The target is an ABC transporter family protein from Actinomycetes, possibly a single domain of it: MTWAGVRIADVADEEFRRRLVVADNHAEVFAGTAREIVAGRLEPDDDRIRTALRTAVAEDVVEALPGGLDGVIAAGGSDLSGGQRQRLQLARAVYAAPDVLLAIDPTSAVDATTEAAMIDRLREARRDMTTVVTASSPLVLDRADEVVLLVDGHAASVGTHADLLRRDSAYRELVTRTQNDGEQVDDE

The starting binder has 66 residues: GLYEVDEEDAEELNALLDEPEPDIAAVAELAIRIIKKYPGKSAREKLAPMINGIGALLVFFFDDDQ

In silico complex, binder last:
Amino acid sequence: MTWAGVRIADVADEEFRRRLVVADNHAEVFAGTAREIVAGRLEPDDDRIRTALRTAVAEDVVEALPGGLDGVIAAGGSDLSGGQRQRLQLARAVYAAPDVLLAIDPTSAVDATTEAAMIDRLREARRDMTTVVTASSPLVLDRADEVVLLVDGHAASVGTHADLLRRDSAYRELVTRTQNDGEQVDDE
Amino acid sequence: GLYEVDEEDAEELNALLDEPEPDIAAVAELAIRIIKKYPGKSAREKLAPMINGIGALLVFFFDDDQ
């Protein structure tokens, strides 16, 4: 056994495989300290955790806890709002740093100012990686490199937000209805 | 929750992403099929209207290493 030969073969196999992670940011958080929740099954590094919290605009959630990163969050995150839980789950996804992130509606429970900050910071933090999100917000759509309209699980249109607004009436209708979700009512 | 995608799905998606000019439509269709496998019941209920006939928007932020 040669040190170099064994080492090179093992490393090469792992380096060819990109890690793909699905992030369900609507799932309940497990009980634990904020540190444990963000790091998940990975080794905690407080500087990296704080960076992930900043990216997800979740620093305030942790600062409000007695004990900060040592603060305990109950099972299911019942002490947190839906938006706070969503931001912590995004921080966990950022901390994991997968090569490809498939995130489910990661900003749906936050206001527009927070959403814009989350997406801008997420894009910067992951500029060397691929991120795919489900989204309905124009803020997210406008920041995307590509948008795909899926109908019945099939791609109906592909392009930038600006291009699709210009050339796709079904896209315009969908975006307009999503923006006016509270006003899109059949009971008039 | 975080879910690592199993080896077969990861190989298929990475093969599409590794093409010189990736077919974004194909990537999106595979991505949504993968997403449907892993989220809990609550996330599936949120995805169902987007997938089953109303329309879903899948947004991409690519590696900008060009």

The site centers on target strands that include R19–D24, T130–A135 and D145–V151, with neighboring helices and loops. The binder meets it with two strands and three helices. All structures and binding effects here are model predictions, so experiments might show something different. Each design is made from, and compared with, the incumbent, the best design so far.

## Design 1

Can a design with L17->Q, L57->M and D63->N be expected to out-bind the starting binder?

No, it is predicted to fall far short. Binder L57 hydrogen-bonds to the backbone of target A135 and nestles among L141, L149, Y171 and L174. M57 instead takes over contacts of its neighbor L58, with target V132, V148 and L150, suggesting that the second strand slips out of register. Binder N63 loses its hold on target D128 and M129, while Q17 gains a hydrogen bond to target T130. No one change can be blamed.

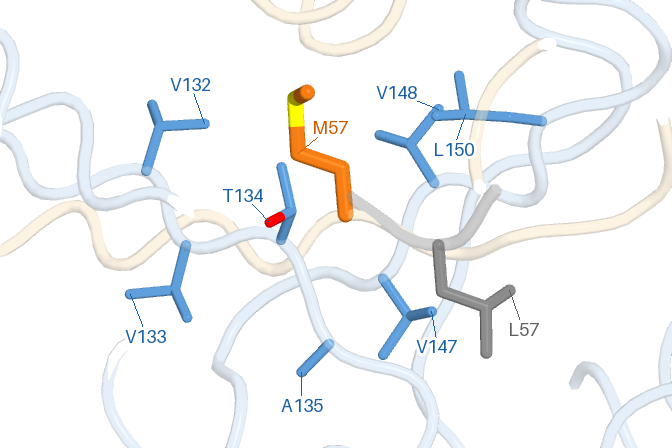
L57->M near target V132, V148 and L150, with the old side chain gray, the new one orange and target residues blue. The close-ups each come from a single predicted structure, whose polar contacts are dashed; a bond that most other predictions lack is treated as absent in the text.

## Design 2

Which is predicted to bind more strongly, the incumbent or a design with A31->L, A56->Q and L57->N?

The incumbent, by far. The model cannot place the variant reliably, so there are no new contacts to interpret. In the incumbent, binder A31 grazes target L102, A56 pairs with target L150, and L57 occupies a hydrophobic pocket. Added bulk and polarity in these snug places may be responsible.

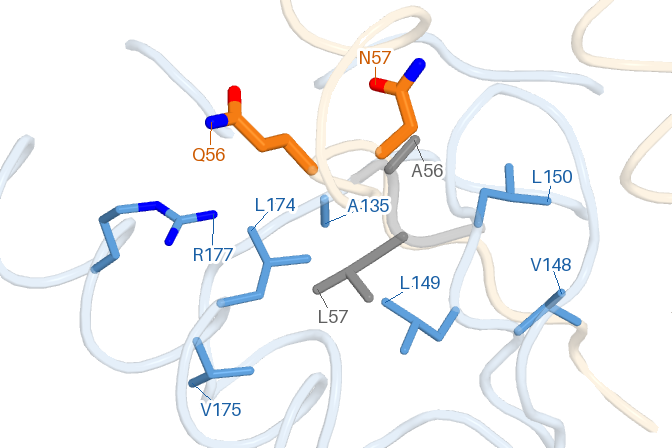
L57->N and A56->Q near target A135, L149, L150 and L174.

## Design 3

Is combining E7->P and D63->P neutral for predicted binding?

No, it is beneficial, and both are carried forward. In the first helix, binder P7 gives up glutamate's salt bridge to target R17. In the tail, P63 loses a backbone hydrogen bond to target M129 but packs against D128, M129 and now T130, while binder F62 and D64 add packing. Proline's rigid ring may steady the tail, though neither change is tested alone.

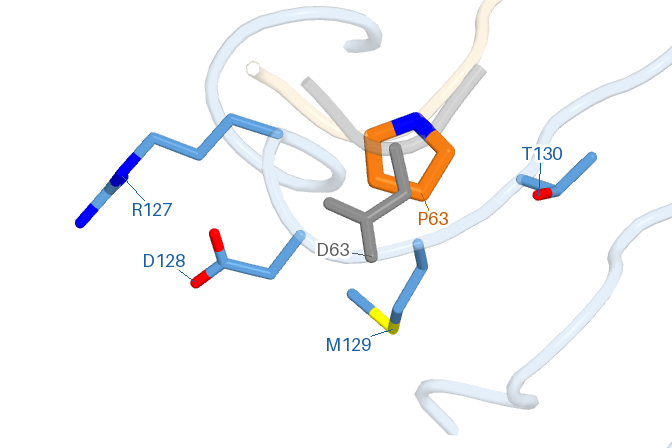
D63->P beside target R127, D128, M129 and T130.

## Design 4

Do G1->N and Y3->H bring a predicted gain, a loss or no change?

A loss. Binder G1 and Y3 pair with the backbone of target D24 and V22, and the tyrosine also lies against V22. N1 and H3 keep none of this, and binder V5 loses its backbone bond to target L20. The first strand appears to peel away from its partner.

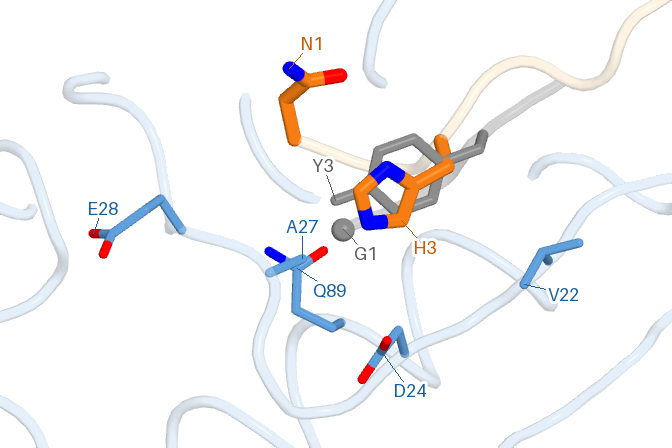
G1->N and Y3->H near target V22, D24 and Q89.

## Design 5

Is a design with L2->F, Y3->N and D18->L expected to keep, gain or lose binding?

It is likely to lose binding. Binder L2 fits among target V21, A23, R92 and A93, whereas the larger F2 only skims F30 and R92. Binder N3 loses the pairing with target V22, and L18 cannot form aspartate's salt bridge to target R18. The first strand again loses its backbone bonds, perhaps the main cost.

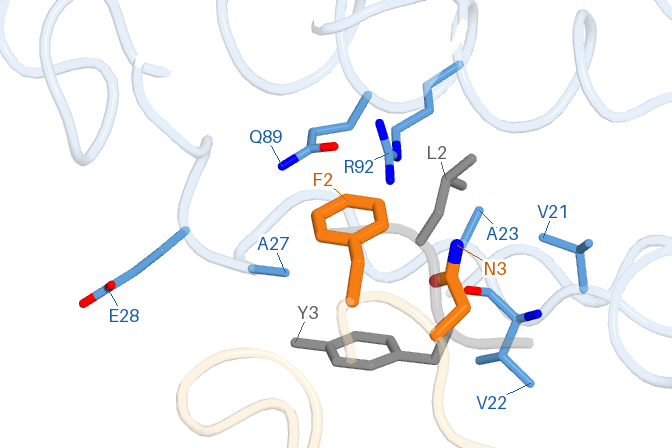
L2->F and Y3->N near target V21, V22 and R92, with the old binder overlaid on the new pose.

## Design 6

Does predicted binding get better or worse with E4->M?

Most likely neither, so the incumbent stays. Binder E4, on the first strand, forms a salt bridge with target R41 in the incumbent; M4 instead rests against target R19. Either the charge pair contributes little, or packing along an arginine makes up for it.

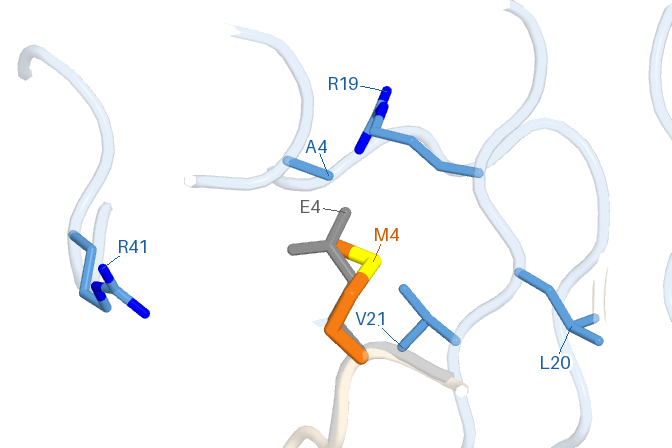
E4->M near target R19 and R41.

## Design 7

Can the L57->R variant be expected to out-bind the incumbent?

No, the prediction is a tie, and leucine stays. Binder R57 preserves the backbone bond to target A135 and the packing on L141, Y171 and L174, trading L149 for S136 and V147. Arginine's long hydrocarbon stem can probably stand in for leucine. Losing leucine is therefore not enough by itself to explain designs 1 and 2.

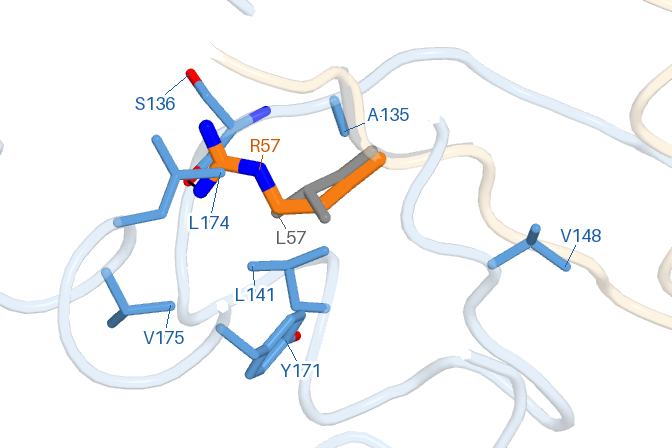
L57->R among target A135, S136, L141, Y171 and L174.

## Design 8

Which ranks higher for predicted binding, the A43->V variant or the incumbent?

The variant appears stronger and becomes the incumbent. In the third helix, binder A43 just reaches target D24, while V43 also brushes I104. Elsewhere, binder P7 and I54 gain packing on target R17 and L174. Valine's extra methyl groups may help seat the helix, but such light local contact explains the gain only partly.

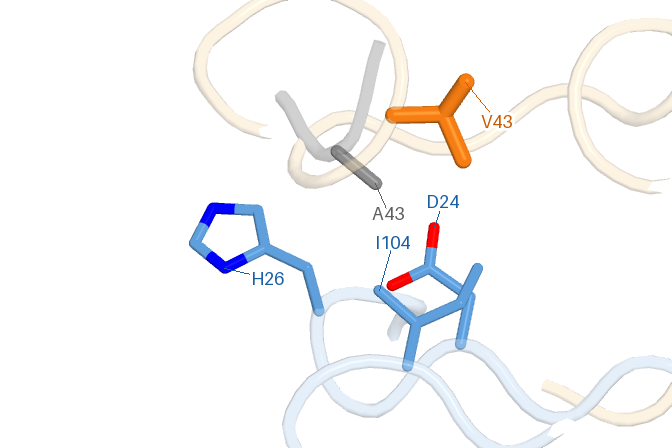
A43->V near target D24, H26 and I104.

## Design 9

Is L2->I neutral as far as predicted binding goes?

Yes, and it is not kept. Binder I2 retains leucine's contacts with target V21, R92 and A93, missing only A23. An aliphatic side chain of the same size seems to serve this pocket equally well.

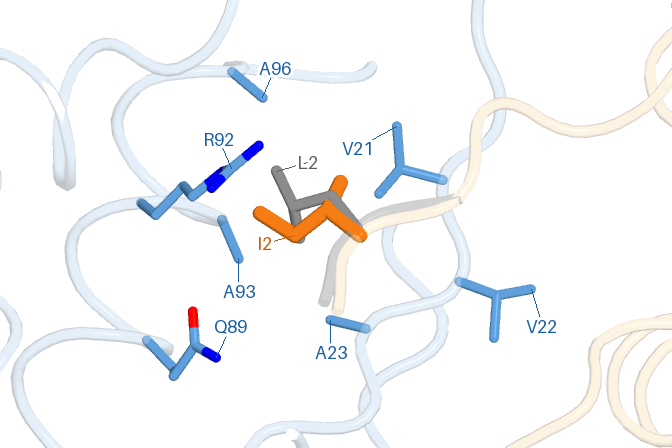
L2->I among target V21, A23, R92 and A93.

## Design 10

Does the model give a gain, a loss or no change for A25->V with L47->M?

A loss. In the second helix, binder V25 presses on target A155, which alanine only grazes, but binder E29 stops packing there. In the third, M47 loosens leucine's contact with target T134. Either change might unsettle its helix, and their effects cannot be separated.

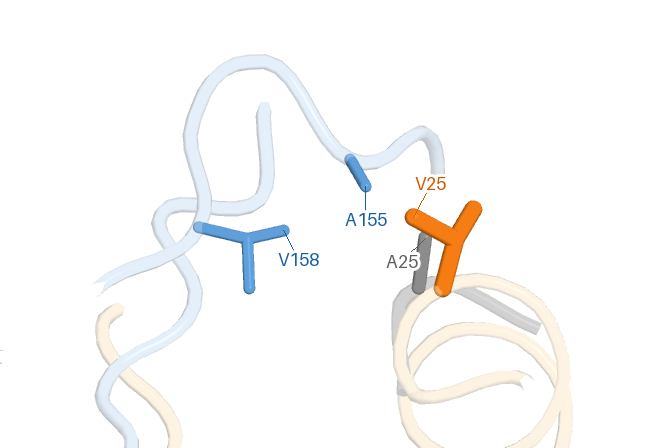
A25->V near target A155 and V158.

## Design 11

Should a design with Y3->K, I34->D and V59->K be expected to keep, gain or lose binding?

It is likely to lose a great deal, and no trustworthy pose emerges. In the incumbent, binder Y3 lies on target V22, I34 on target L20, and V59 among target V133, V140 and A144. Each change puts a charge against a nonpolar surface, where the cost of shedding water plausibly goes unpaid.

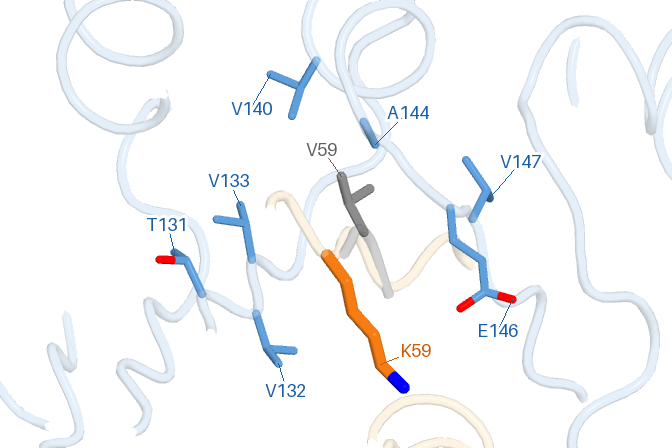
V59->K near target V133, V140 and A144.

## Design 12

With L2->A, A10->L and L58->R, is predicted binding better or worse?

Much worse, most likely. Binder A2 leaves leucine's pocket, and L10 only skims target L20, on which alanine packs. Binder L58 sits on target V132, T134 and L150 and pairs with V148; R58 loses all this and bonds to the backbone of target V133, normally the partner of binder V59. The first strand also loses backbone bonds, so both strands look disturbed, with no single cause isolated.

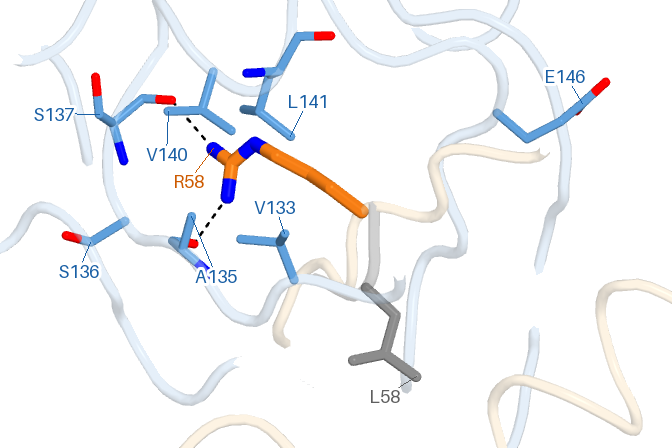
L58->R near target V133, A135 and V140.

## Design 13

Can N14->H, M50->R and I51->V together be expected to out-bind the incumbent?

Yes, and all three are carried forward. In the first helix, binder N14 packs only on target R18; H14 adds D99, V100 and a hydrogen bond to the backbone of R19. In the third, neither M50 nor R50 holds a steady contact, and V51 keeps isoleucine's packing and backbone bond with target D152. Binder L47 gains contact with target I104. Histidine's broad, polar ring is a plausible contributor, but it is never tested alone.

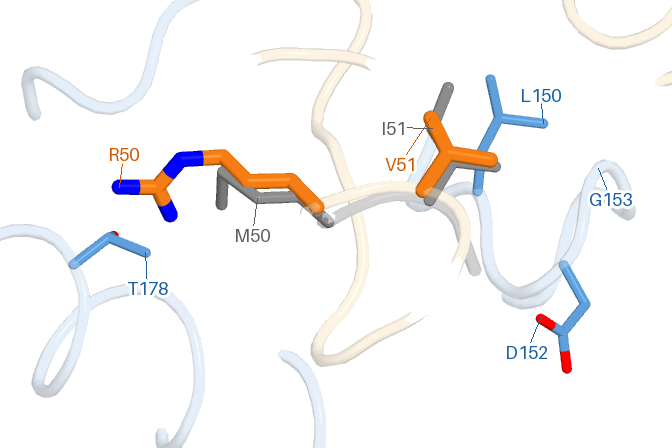
I51->V and M50->R near target L150, D152 and G153.

## Design 14

Between the I54->P variant and the incumbent, which is predicted to bind more strongly?

Neither; they look equivalent, so isoleucine stays. In the loop before the second strand, binder I54 packs on target L174, and P54 on target R177 instead. Binder H14 loses its hydrogen bond to target R19 without evident cost. The loop seems able to trade one contact for another.

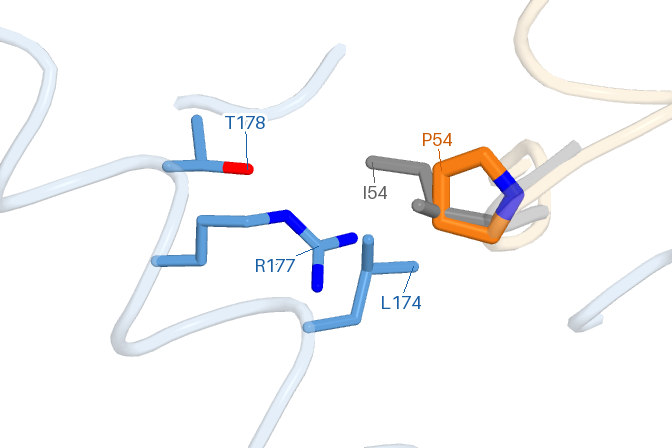
I54->P near target L174 and R177.

## Design 15

Is I35->S a neutral change for predicted binding?

No, it is detrimental. Binder I35, in the second helix, covers the hydrophobic patch of target V22, L102 and I104. Small, polar serine scarcely reaches V22 and L102, and binder V5, A10 and A31 also lose packing. Binder K46 gains contacts with target I104 and D105, apparently too little to compensate for the uncovered patch.

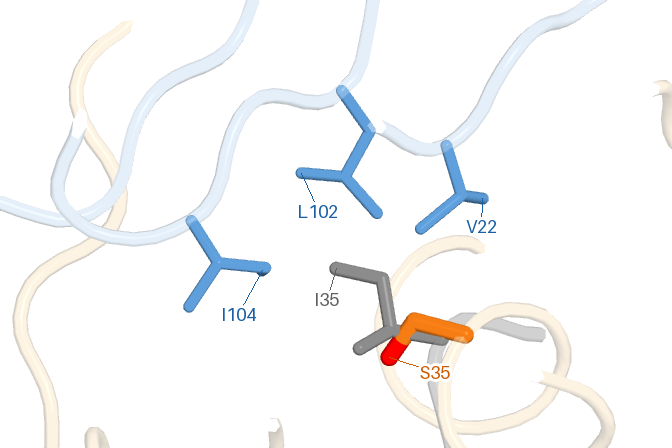
I35->S facing target V22, L102 and I104.

## Design 16

Is a gain, a loss or no change predicted from G40->P?

A loss. Either residue at this binder loop position makes only faint contact with target D24. However, binder K41 loses its backbone hydrogen bond to D24, and Y38 comes off target V22, although binder Y3 gains contacts with D24. The turn may need a backbone shape that glycine allows and proline does not.

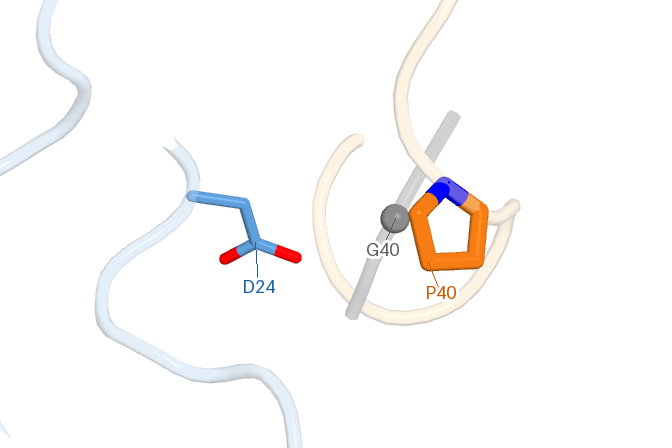
G40->P beside target D24.

## Design 17

Is the P39->L variant expected to keep, gain or lose binding?

It is likely to lose binding. Binder P39 has no lasting contact in the incumbent, while L39 packs on target D24 and I104. Yet binder K41 and S42 both lose their backbone hydrogen bonds to D24. Proline probably shapes the loop that positions them, which may matter more than added packing.

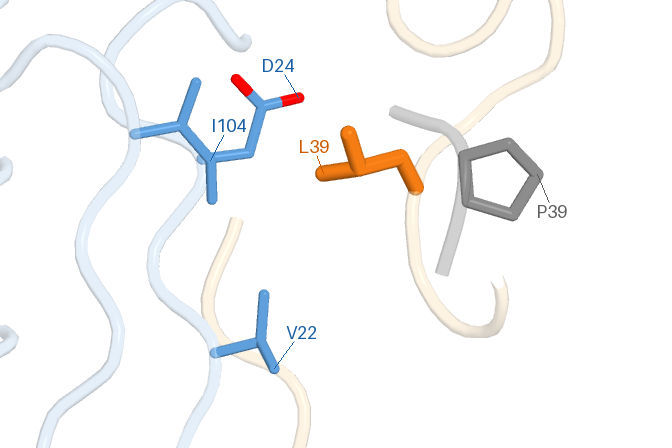
P39->L near target V22, D24 and I104.

## Design 18

Does Q66->M make predicted binding worse or better?

Most likely neither, and it is not kept. At the binder's C-terminus, neither glutamine nor methionine settles against the target. Binder I54 picks up packing on target R177, with no apparent benefit.

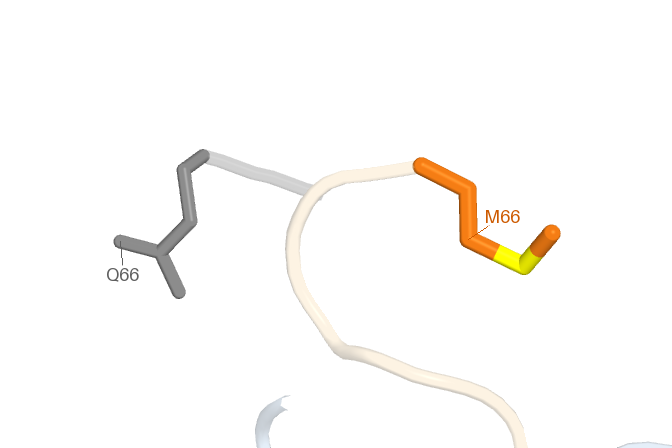
Q66->M, with the old binder overlaid on the new pose and no target residue close enough to be drawn.

## What the predictions favor

The best overall is design 13, carrying E7->P, N14->H, A43->V, M50->R, I51->V and D63->P. It has a confidently modelled interface and is predicted to bind far better than the start: GLYEVDPEDAEELHALLDEPEPDIAAVAELAIRIIKKYPGKSVREKLAPRVNGIGALLVFFFPDDQ

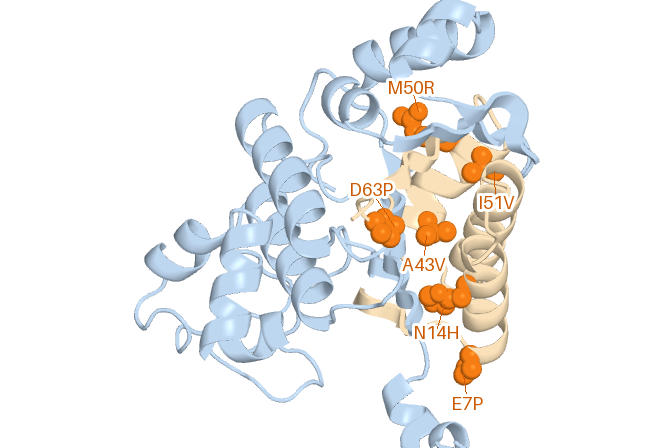
The whole final complex, with the target pale blue, the binder pale orange and side chains that differ from the start as orange spheres.

The predictions favor two binder strands held in register. Residues 1–5 pair with target L20–D24, helped by leucine or isoleucine at 2 and, apparently, tyrosine at 3. Residues 56–61 bond to target strands on both sides, with hydrophobic L58, V59, F60 and F61 packing against them. Binder position 57 accepts leucine or arginine, both able to reach target L141, Y171 and L174.

Around the strands, the predictions favor a bulky hydrophobic residue at binder 35 over target V22, L102 and I104, valine at 43, and P39 and G40 in the turn that presents backbone to target D24. Binder H14 and P63 add contacts, though each is supported only as part of a group of changes. Positions 4, 54 and 66 tolerate the substitutions tried.

The predictions argue against shrinking I35 to a polar residue or replacing P39 or G40. Less certainly, since the evidence comes from combined changes, they disfavor charges at binder 34, 58 and 59, and anything that pulls either strand from its backbone partners.